Interviewer: The target is a bacterial DUF465 domain-containing protein: MLGETHDILHEFPDLEGTIRKLRQEDTEFAGLMEKHDSLDDEIRNLEELNQPIDDLKMEELKKTRALLKDQIYQYLRDNK

The starting nanobody, numbered sequentially along its chain, is: EVQLVESGGGLVQPGGSLRLSCAASGFTSIILSIAWFRQAPGKEREFVAESSFTGRITYGASVVGRFTMSRDDSKNTVYLQMNSLRAEDTAVYYCAADLPTVSGSRYDYWGQGTLVTVSS

Computed backbone of the complex, before any changes:
């Protein structure tokens, strides 16, 4: 599993089966996971490397990450 | 409006080289990544290469070691340098952009493609 999957599984460990099923069977869910994981990796890279980025743009990325996480949770709840 | 325009395709002999360009314009948000895909006649679309916002580059297994992706931020352009070309590389090559949206698939923005033909 990728490291980003650990963050979601840590918070909702009883959803591992649902996450695994949906990633294999539902292209929209897999896409949401890929978007979240890619964005999260980019944010972490920017923070770790202290690369210059406008504060408003960083805030935009972080808000988008939170909204993607909410959509993933809603998907998981609707498909338990 | 986001617009992606590929160029640089053409006819090349096996073992030859070709450089593709993808010019991006009309962005009002950060581009999370830009990727190259290709589709050969009768086959499914295949991932070729991707450059993330922070500059990380990932290659598909079939092209690693032969293709090099780069970008020029001053021109909002990404490049795909294709070396050691083979007949199997014949395809329409597409540029695609991933924006930080809250819904949809990962690559919602696509160019029209540029044809690469590798033939004697």
């Amino acid at each position: 599993m990728l490291g980003e999957t650990h963050d979601i599984l840590h918070e909702f460990p009883d959803l591992e089966g649902t996450i695994r099923k949906l990633r294999q069977e539902d292209t929209e869910f897999a896409g949401l996971m890929e978007k979240h994981d890619s964005l999260d990796d980019e944010i972490r890279n920017l923070e770790e490397l202290n690369q210059p980025i406008d504060d408003l743009k960083m805030e935009e990325l972080k808000k988008t990450r939170a909204l993607l996480k909410d959509q993933i949770y809603q998907y998981l709840r609707d498909n338990k | 409006e986001v617009q992606l325009v590929e160029s640089g395709g053409g006819l090349v002999q096996p073992g030859g080289s070709l450089r593709l360009s993808c010019a991006a314009s009309g962005f009002t948000s950060i581009i999370l990544s830009i990727a190259w895909f290709r589709q050969a006649p009768g086959k499914e679309r295949e991932f070729v290469a991707e450059s993330s916002f922070t500059g990380r580059i990932t290659y598909g297994a079939s092209v690693v070691g032969r293709f090099t992706m780069s970008r020029d931020d001053s021109k909002n352009t990404v490049y795909l340098q294709m070396n050691s070309l083979r007949a199997e590389d014949t395809a329409v090559y597409y540029c695609a952009a991933d924006l930080p949206t809250v819904s949809g698939s990962r690559y919602d923005y696509w160019g029209q493609g540029t044809l690469v033909t590798v033939s004697s």

Designer: Every structure and binding effect here is a computational prediction, not a measurement.

Interviewer: Should I expect F53L to boost binding?

Designer: Yes, a large boost is predicted. In CDR2, Phe53 rests against the target's Glu42 and Ile53. Leucine instead meets target Leu46 and hydrogen-bonds to Glu42 through its backbone. The smaller side chain may seat the loop better on this helix, although binder Arg106 loses its bond to target Ser38. This mutant becomes the reference, the design we build on.

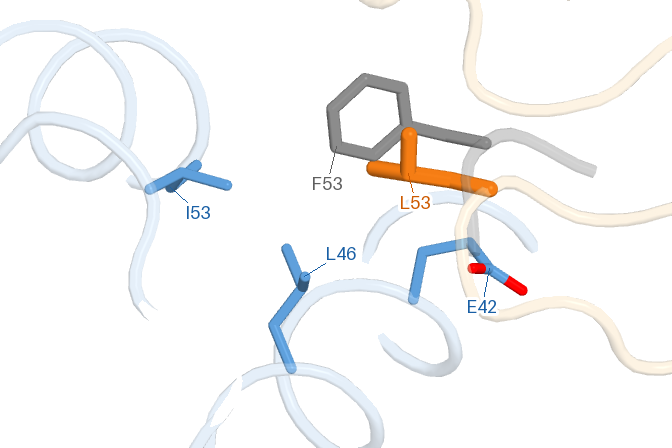
F53L beside target Glu42, Leu46 and Ile53, with the old side chain gray, the new one orange and target residues blue. These views use one predicted model apiece and draw its polar contacts as dashes; the description keeps to bonds found in a majority of the models.

Interviewer: Would a mutant with P100F and V102P lose its grip?

Designer: Yes, its predicted grip loosens sharply. In CDR3, position 100 trades target Leu61 for Lys35 and Leu39, while position 102 keeps target Leu67 but loses Gln71. Binder Leu53 also loses its backbone bond. Either mutation could be responsible, and neither is kept.

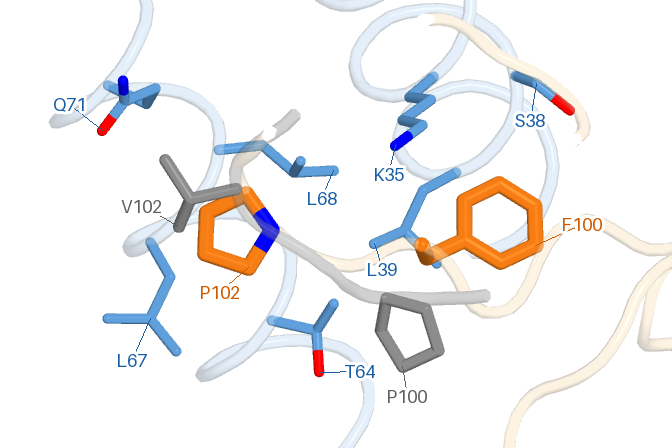
P100F and V102P near target Lys35, Leu39, Leu67 and Gln71, with the old binder laid onto the new pose.

Interviewer: Which way does binding move with T54S and G104H?

Designer: Upward, in the prediction. Ser54 preserves threonine's hydrogen bonds to target Glu42, giving up contact with Leu49. In CDR3, where Gly104 only grazes the surface, histidine bonds to the target's Glu28 backbone and lies against its Leu32 and Tyr75. Binder Arg106 adds a salt bridge to target Glu34. The credit can't be divided, and both mutations enter the reference.

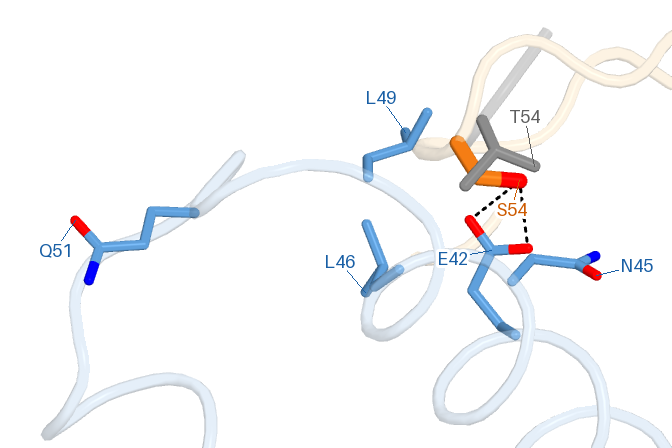
T54S with target Glu42, Asn45, Leu46 and Leu49.

Interviewer: Tell me whether L32D with S52K affects binding.

Designer: It seems to: predicted binding weakens greatly. The binder's Leu32, in CDR1, touches target Leu39 and Leu61. Aspartate gives up that hydrophobic contact and puts a negative charge near target Glu42, plausibly repelling it. Lys52 touches Glu42 without serine's hydrogen bond. The reference stands.

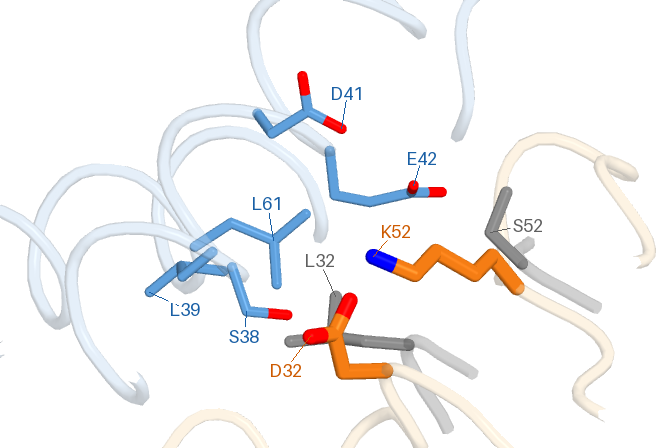
L32D and S52K near target Leu39, Glu42 and Leu61.

Interviewer: Would S54A hurt how the binder sticks?

Designer: No, it's predicted to have no real effect. Alanine loses the hydroxyl's bond to target Glu42 but retains the backbone bond and the packing against Asn45 and Leu46. The hydroxyl therefore looks dispensable, though the reference keeps Ser54.

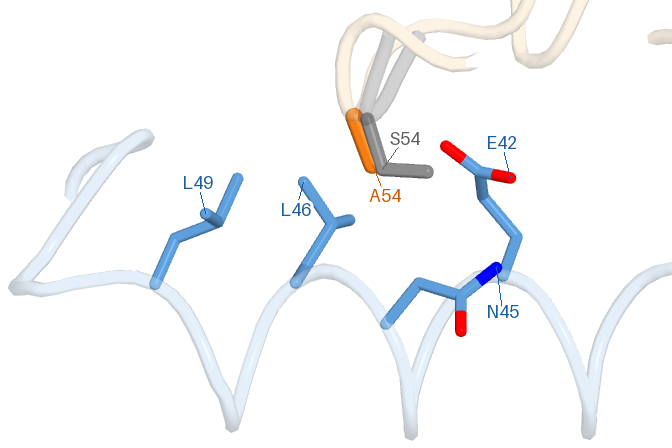
S54A with target Glu42, Asn45 and Leu46.

Interviewer: Should I expect a boost from L99V, P100N and H104S together?

Designer: Yes, a boost is predicted. Like proline, Asn100 touches target Leu61, but it also packs against Thr64 and hydrogen-bonds to both Thr64 and the Glu60 backbone. Its amide offers polar groups that proline's ring lacks, which may explain the gain. Val99 keeps the backbone bond to target Lys35, while Ser104 retains only target Leu32 among histidine's partners. All three join the reference.

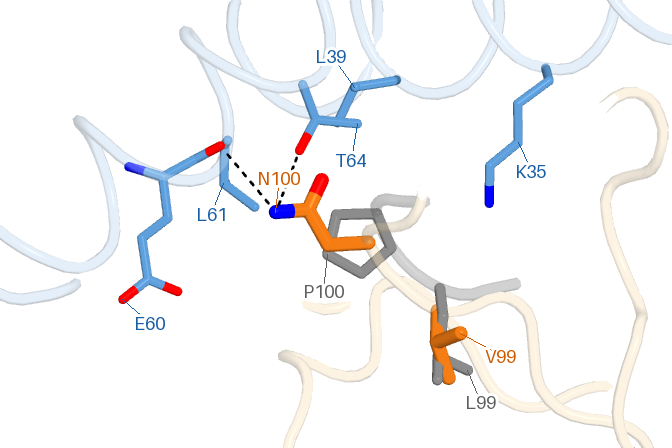
P100N and L99V with target Lys35, Glu60, Leu61 and Thr64.

Interviewer: If the V102R mutant were made, would it lose grip?

Designer: Yes, the modelled grip loosens drastically. Val102 sits against target Leu67 and Gln71, and a long, charged side chain may fit poorly there. The mutant can't be placed reliably on the target, so its contacts are unknown. Valine stays.

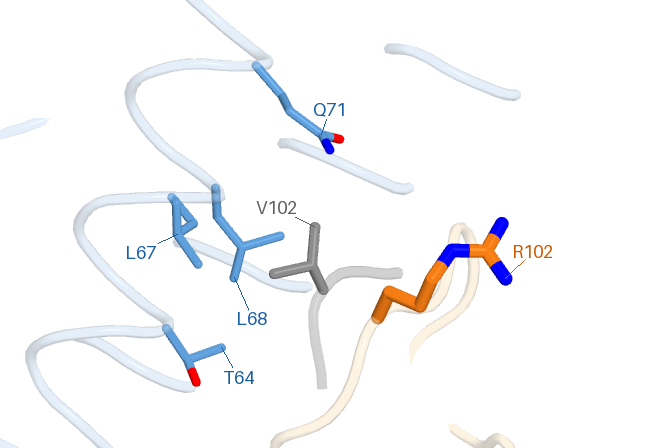
V102R laid onto the earlier design's pose, near target Leu67, Leu68 and Gln71.

Interviewer: For V99Y, S104G and S105R, what is the direction of any change?

Designer: Downward: computed binding deteriorates. Tyr99 keeps the backbone bond to target Lys35, Gly104 exchanges packing against target Leu32 for a bond between backbones, and Arg105 remains as peripheral as serine. These contacts don't explain the decline. The reference is unchanged.

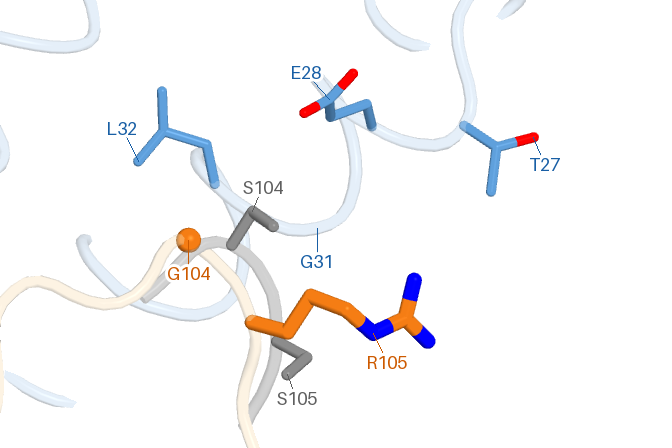
S104G and S105R near target Thr27, Glu28, Gly31 and Leu32.

Interviewer: Does combining S54T, V99L and S104G affect binding?

Designer: It seems to: predicted binding weakens. All three restore starting residues. Thr54 adds contact with target Gln51 and Leu99 keeps its backbone bond, but Gly104 only skims target Leu32, and binder Ser52 loses its bond to target Glu42. No single cause is isolated, and nothing carries forward.

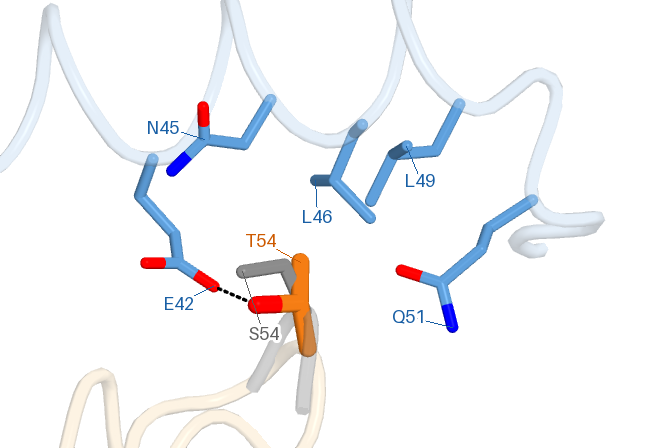
S54T with target Glu42, Asn45, Leu46 and Gln51.

Interviewer: Would N100A with S103G hurt?

Designer: Yes, the pair is predicted to hurt. Ala100 loses asparagine's hydrogen bonds to target Glu60 and Thr64 and most of its packing. Position 103 hardly reaches the target before or after, so I suspect the missing amide, though glycine could also loosen the loop. Both are dropped.

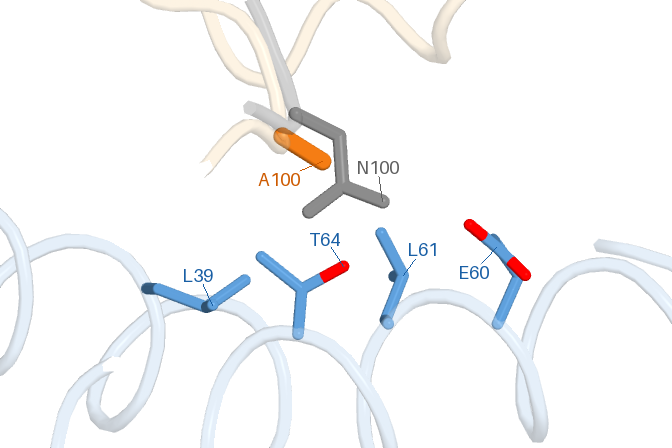
N100A with target Glu60, Leu61 and Thr64.

Interviewer: Should I expect L53R, N100Y and S104H to boost binding?

Designer: No, expect a steep decline. They replace residues touching target Leu46, Thr64 and Leu32, respectively, and no dependable binding arrangement emerges. His104 has appeared in an earlier reference, which casts more suspicion on the charge at 53 or the ring at 100. The reference holds.

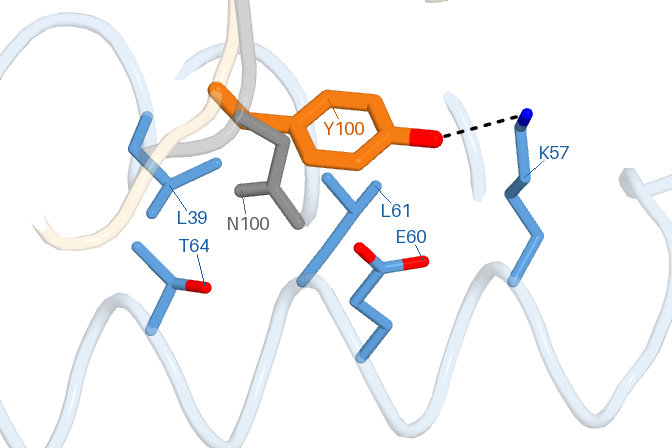
N100Y near target Lys57, Glu60, Leu61 and Thr64.

Interviewer: Would the R106H mutant lose grip?

Designer: Yes, its grip is expected to loosen. Arg106 in CDR3 lies along target Glu34, Lys35 and Ser38, hydrogen-bonding to the serine. Histidine keeps the first two but loses Ser38, perhaps because it is shorter. Arginine stays.

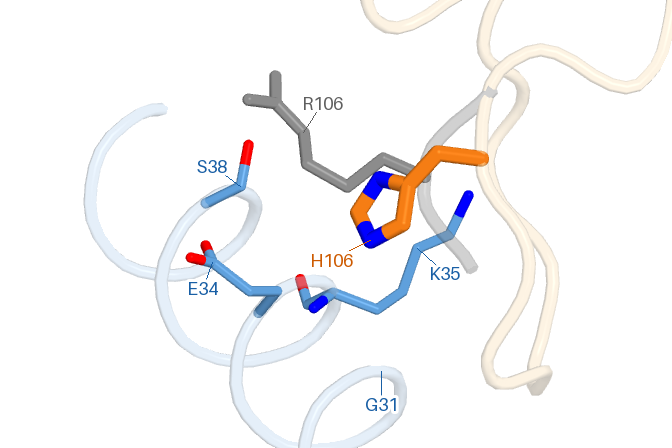
R106H with target Glu34, Lys35 and Ser38.

Interviewer: Which direction do S52W, S54T and R106Y take binding?

Designer: Steeply downward, by prediction. Trp52 and Thr54 touch target Glu42 without the serines' side-chain hydrogen bonds, and Tyr106 bonds to the target's Glu34 backbone instead of Ser38. Binder Arg56 also loses its salt bridge to target Asp41. These losses may add up, and none of the mutations is kept.

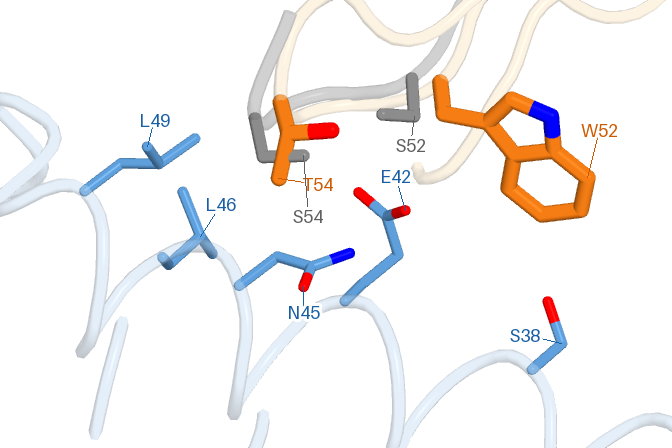
S54T and S52W near target Ser38, Glu42, Asn45 and Leu46.

Interviewer: Tell me whether L32I, S54Y and S103F make a difference.

Designer: They seem to: modelled binding is much weaker. Binder Ile32 keeps target Leu39 and adds Glu42, while Phe103 stays marginal. Tyr54 reaches target Leu49, but the side-chain bonds to Glu42 from binder positions 52 and 54 both vanish. Crowding around that glutamate is one possible cause. The reference remains.

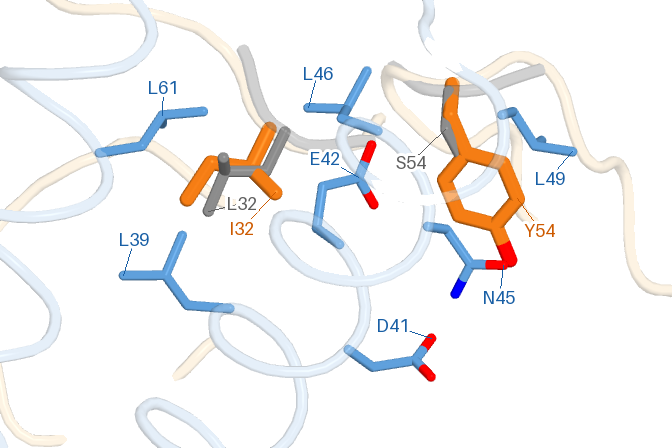
S54Y and L32I near target Leu39, Glu42, Leu46 and Leu49.

Interviewer: Would V99L, N100A and S103T hurt how it sticks?

Designer: Yes, they're predicted to hurt. Leu99 keeps its backbone bond, and Thr103 gains packing against target Leu68 and a bond to Gln71. Ala100, however, has only a backbone bond to target Thr64 in place of asparagine's network. That again suggests Asn100 matters, and the reference stays.

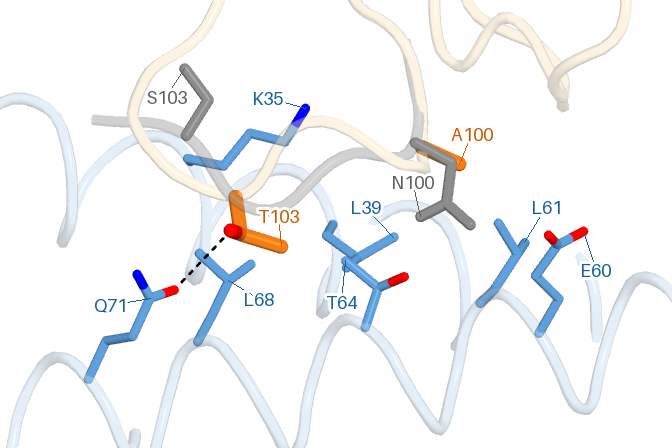
N100A and S103T with target Glu60, Thr64, Leu68 and Gln71.

Interviewer: Should I expect S52F to boost binding?

Designer: No, expect essentially no change. Phenylalanine leans on target Glu42 instead of hydrogen-bonding to it. So neither losing this bond nor adding bulk here is necessarily harmful, which cautions against blaming position 52 for the earlier combined declines. The reference retains serine.

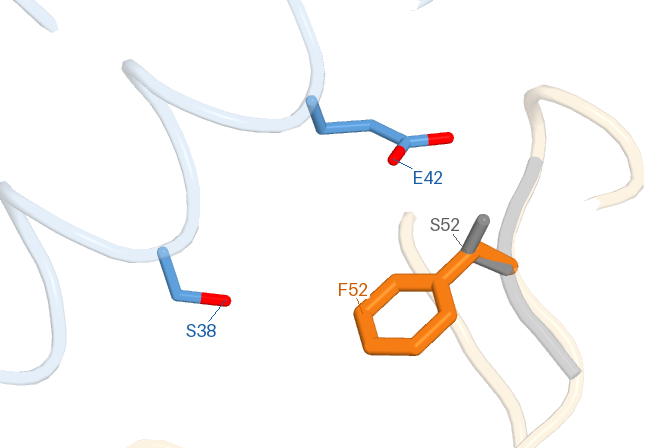
S52F with target Ser38 and Glu42.

Interviewer: Would a mutant carrying R56K and V102R lose grip?

Designer: Yes, its predicted grip is far looser. The mutations alter the salt-bridge partner of target Asp41 and the valine against target Leu67 and Gln71, leaving no trustworthy placement. V102R does that alone, so this says little about Lys56. Neither is adopted.

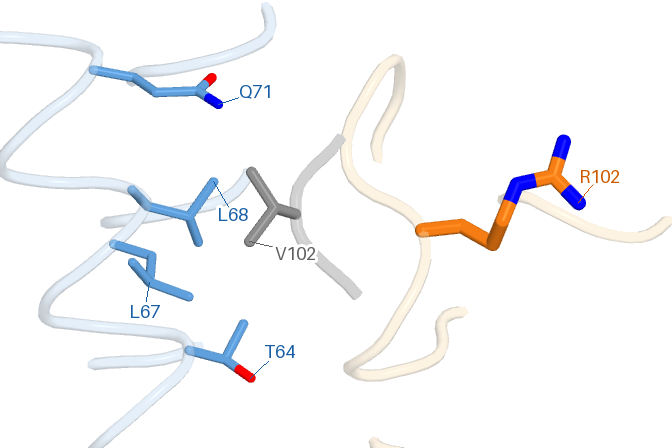
V102R near target Thr64, Leu67 and Gln71, with the mutant laid onto the earlier design's pose.

Interviewer: For L53F, T101P and S104G, which way does binding go?

Designer: Downward by a wide margin, as computed. The binder shifts, with Phe53 meeting target Lys57 and Leu61 instead of Glu42 and Leu46. Pro101 reaches target Leu67, where threonine makes little contact at all, and Gly104 leaves target Leu32 for a backbone bond to Glu28. Binder Val99 loses its bond to target Lys35. This fits the earlier preference for Leu53, though the other mutations may contribute. None is kept.

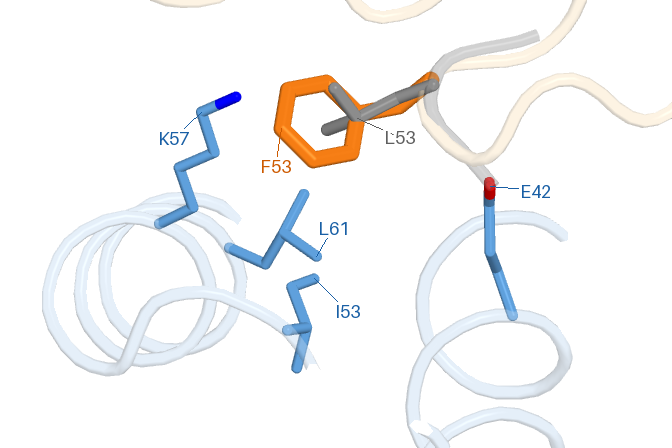
L53F near target Glu42, Ile53, Lys57 and Leu61, with the old binder laid onto the new pose.

Interviewer: Which design comes out best overall?

Designer: The current reference, which differs from the start by F53L, T54S, L99V, P100N and G104S. It is predicted to bind far better, with a confidently modelled interface: EVQLVESGGGLVQPGGSLRLSCAASGFTSIILSIAWFRQAPGKEREFVAESSLSGRITYGASVVGRFTMSRDDSKNTVYLQMNSLRAEDTAVYYCAADVNTVSSSRYDYWGQGTLVTVSS

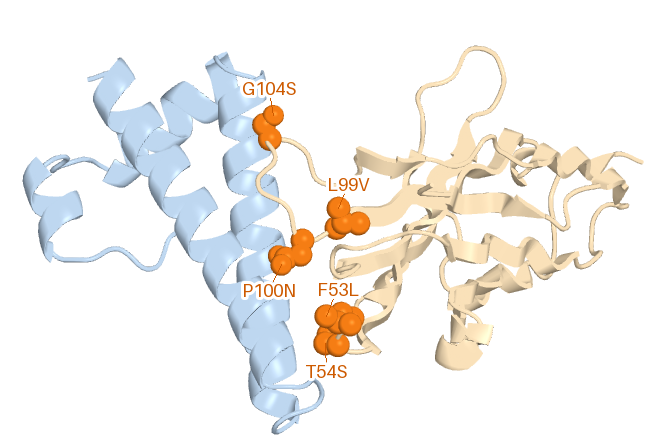
The final complex, with the target pale blue, the binder pale orange and side chains that differ from the start as orange spheres.

Interviewer: What does this target want from a binder?

Designer: The predictions favor modest hydrophobic side chains against its helices, with polar contacts alongside. Single mutations give the clearest support: leucine over phenylalanine at binder position 53, by target Glu42 and Leu46; valine over arginine at 102, by target Leu67 and Gln71; and arginine over histidine at 106, reaching target Ser38. Combined mutations suggest asparagine at 100, for target Glu60 and Thr64, and a side chain at 104 to meet target Leu32.

In the model, binder Arg56 and Asp98 form salt bridges with target Asp41 and Lys35, while binder Ile30 and Leu32 cover target Leu61 and Leu39, though none is tested alone. Binder position 52 tolerates phenylalanine and 54 tolerates alanine, each separately. Less certainly, the predictions argue against an acid near target Glu42, aromatic rings or alanine at binder position 100, and glycine at 104.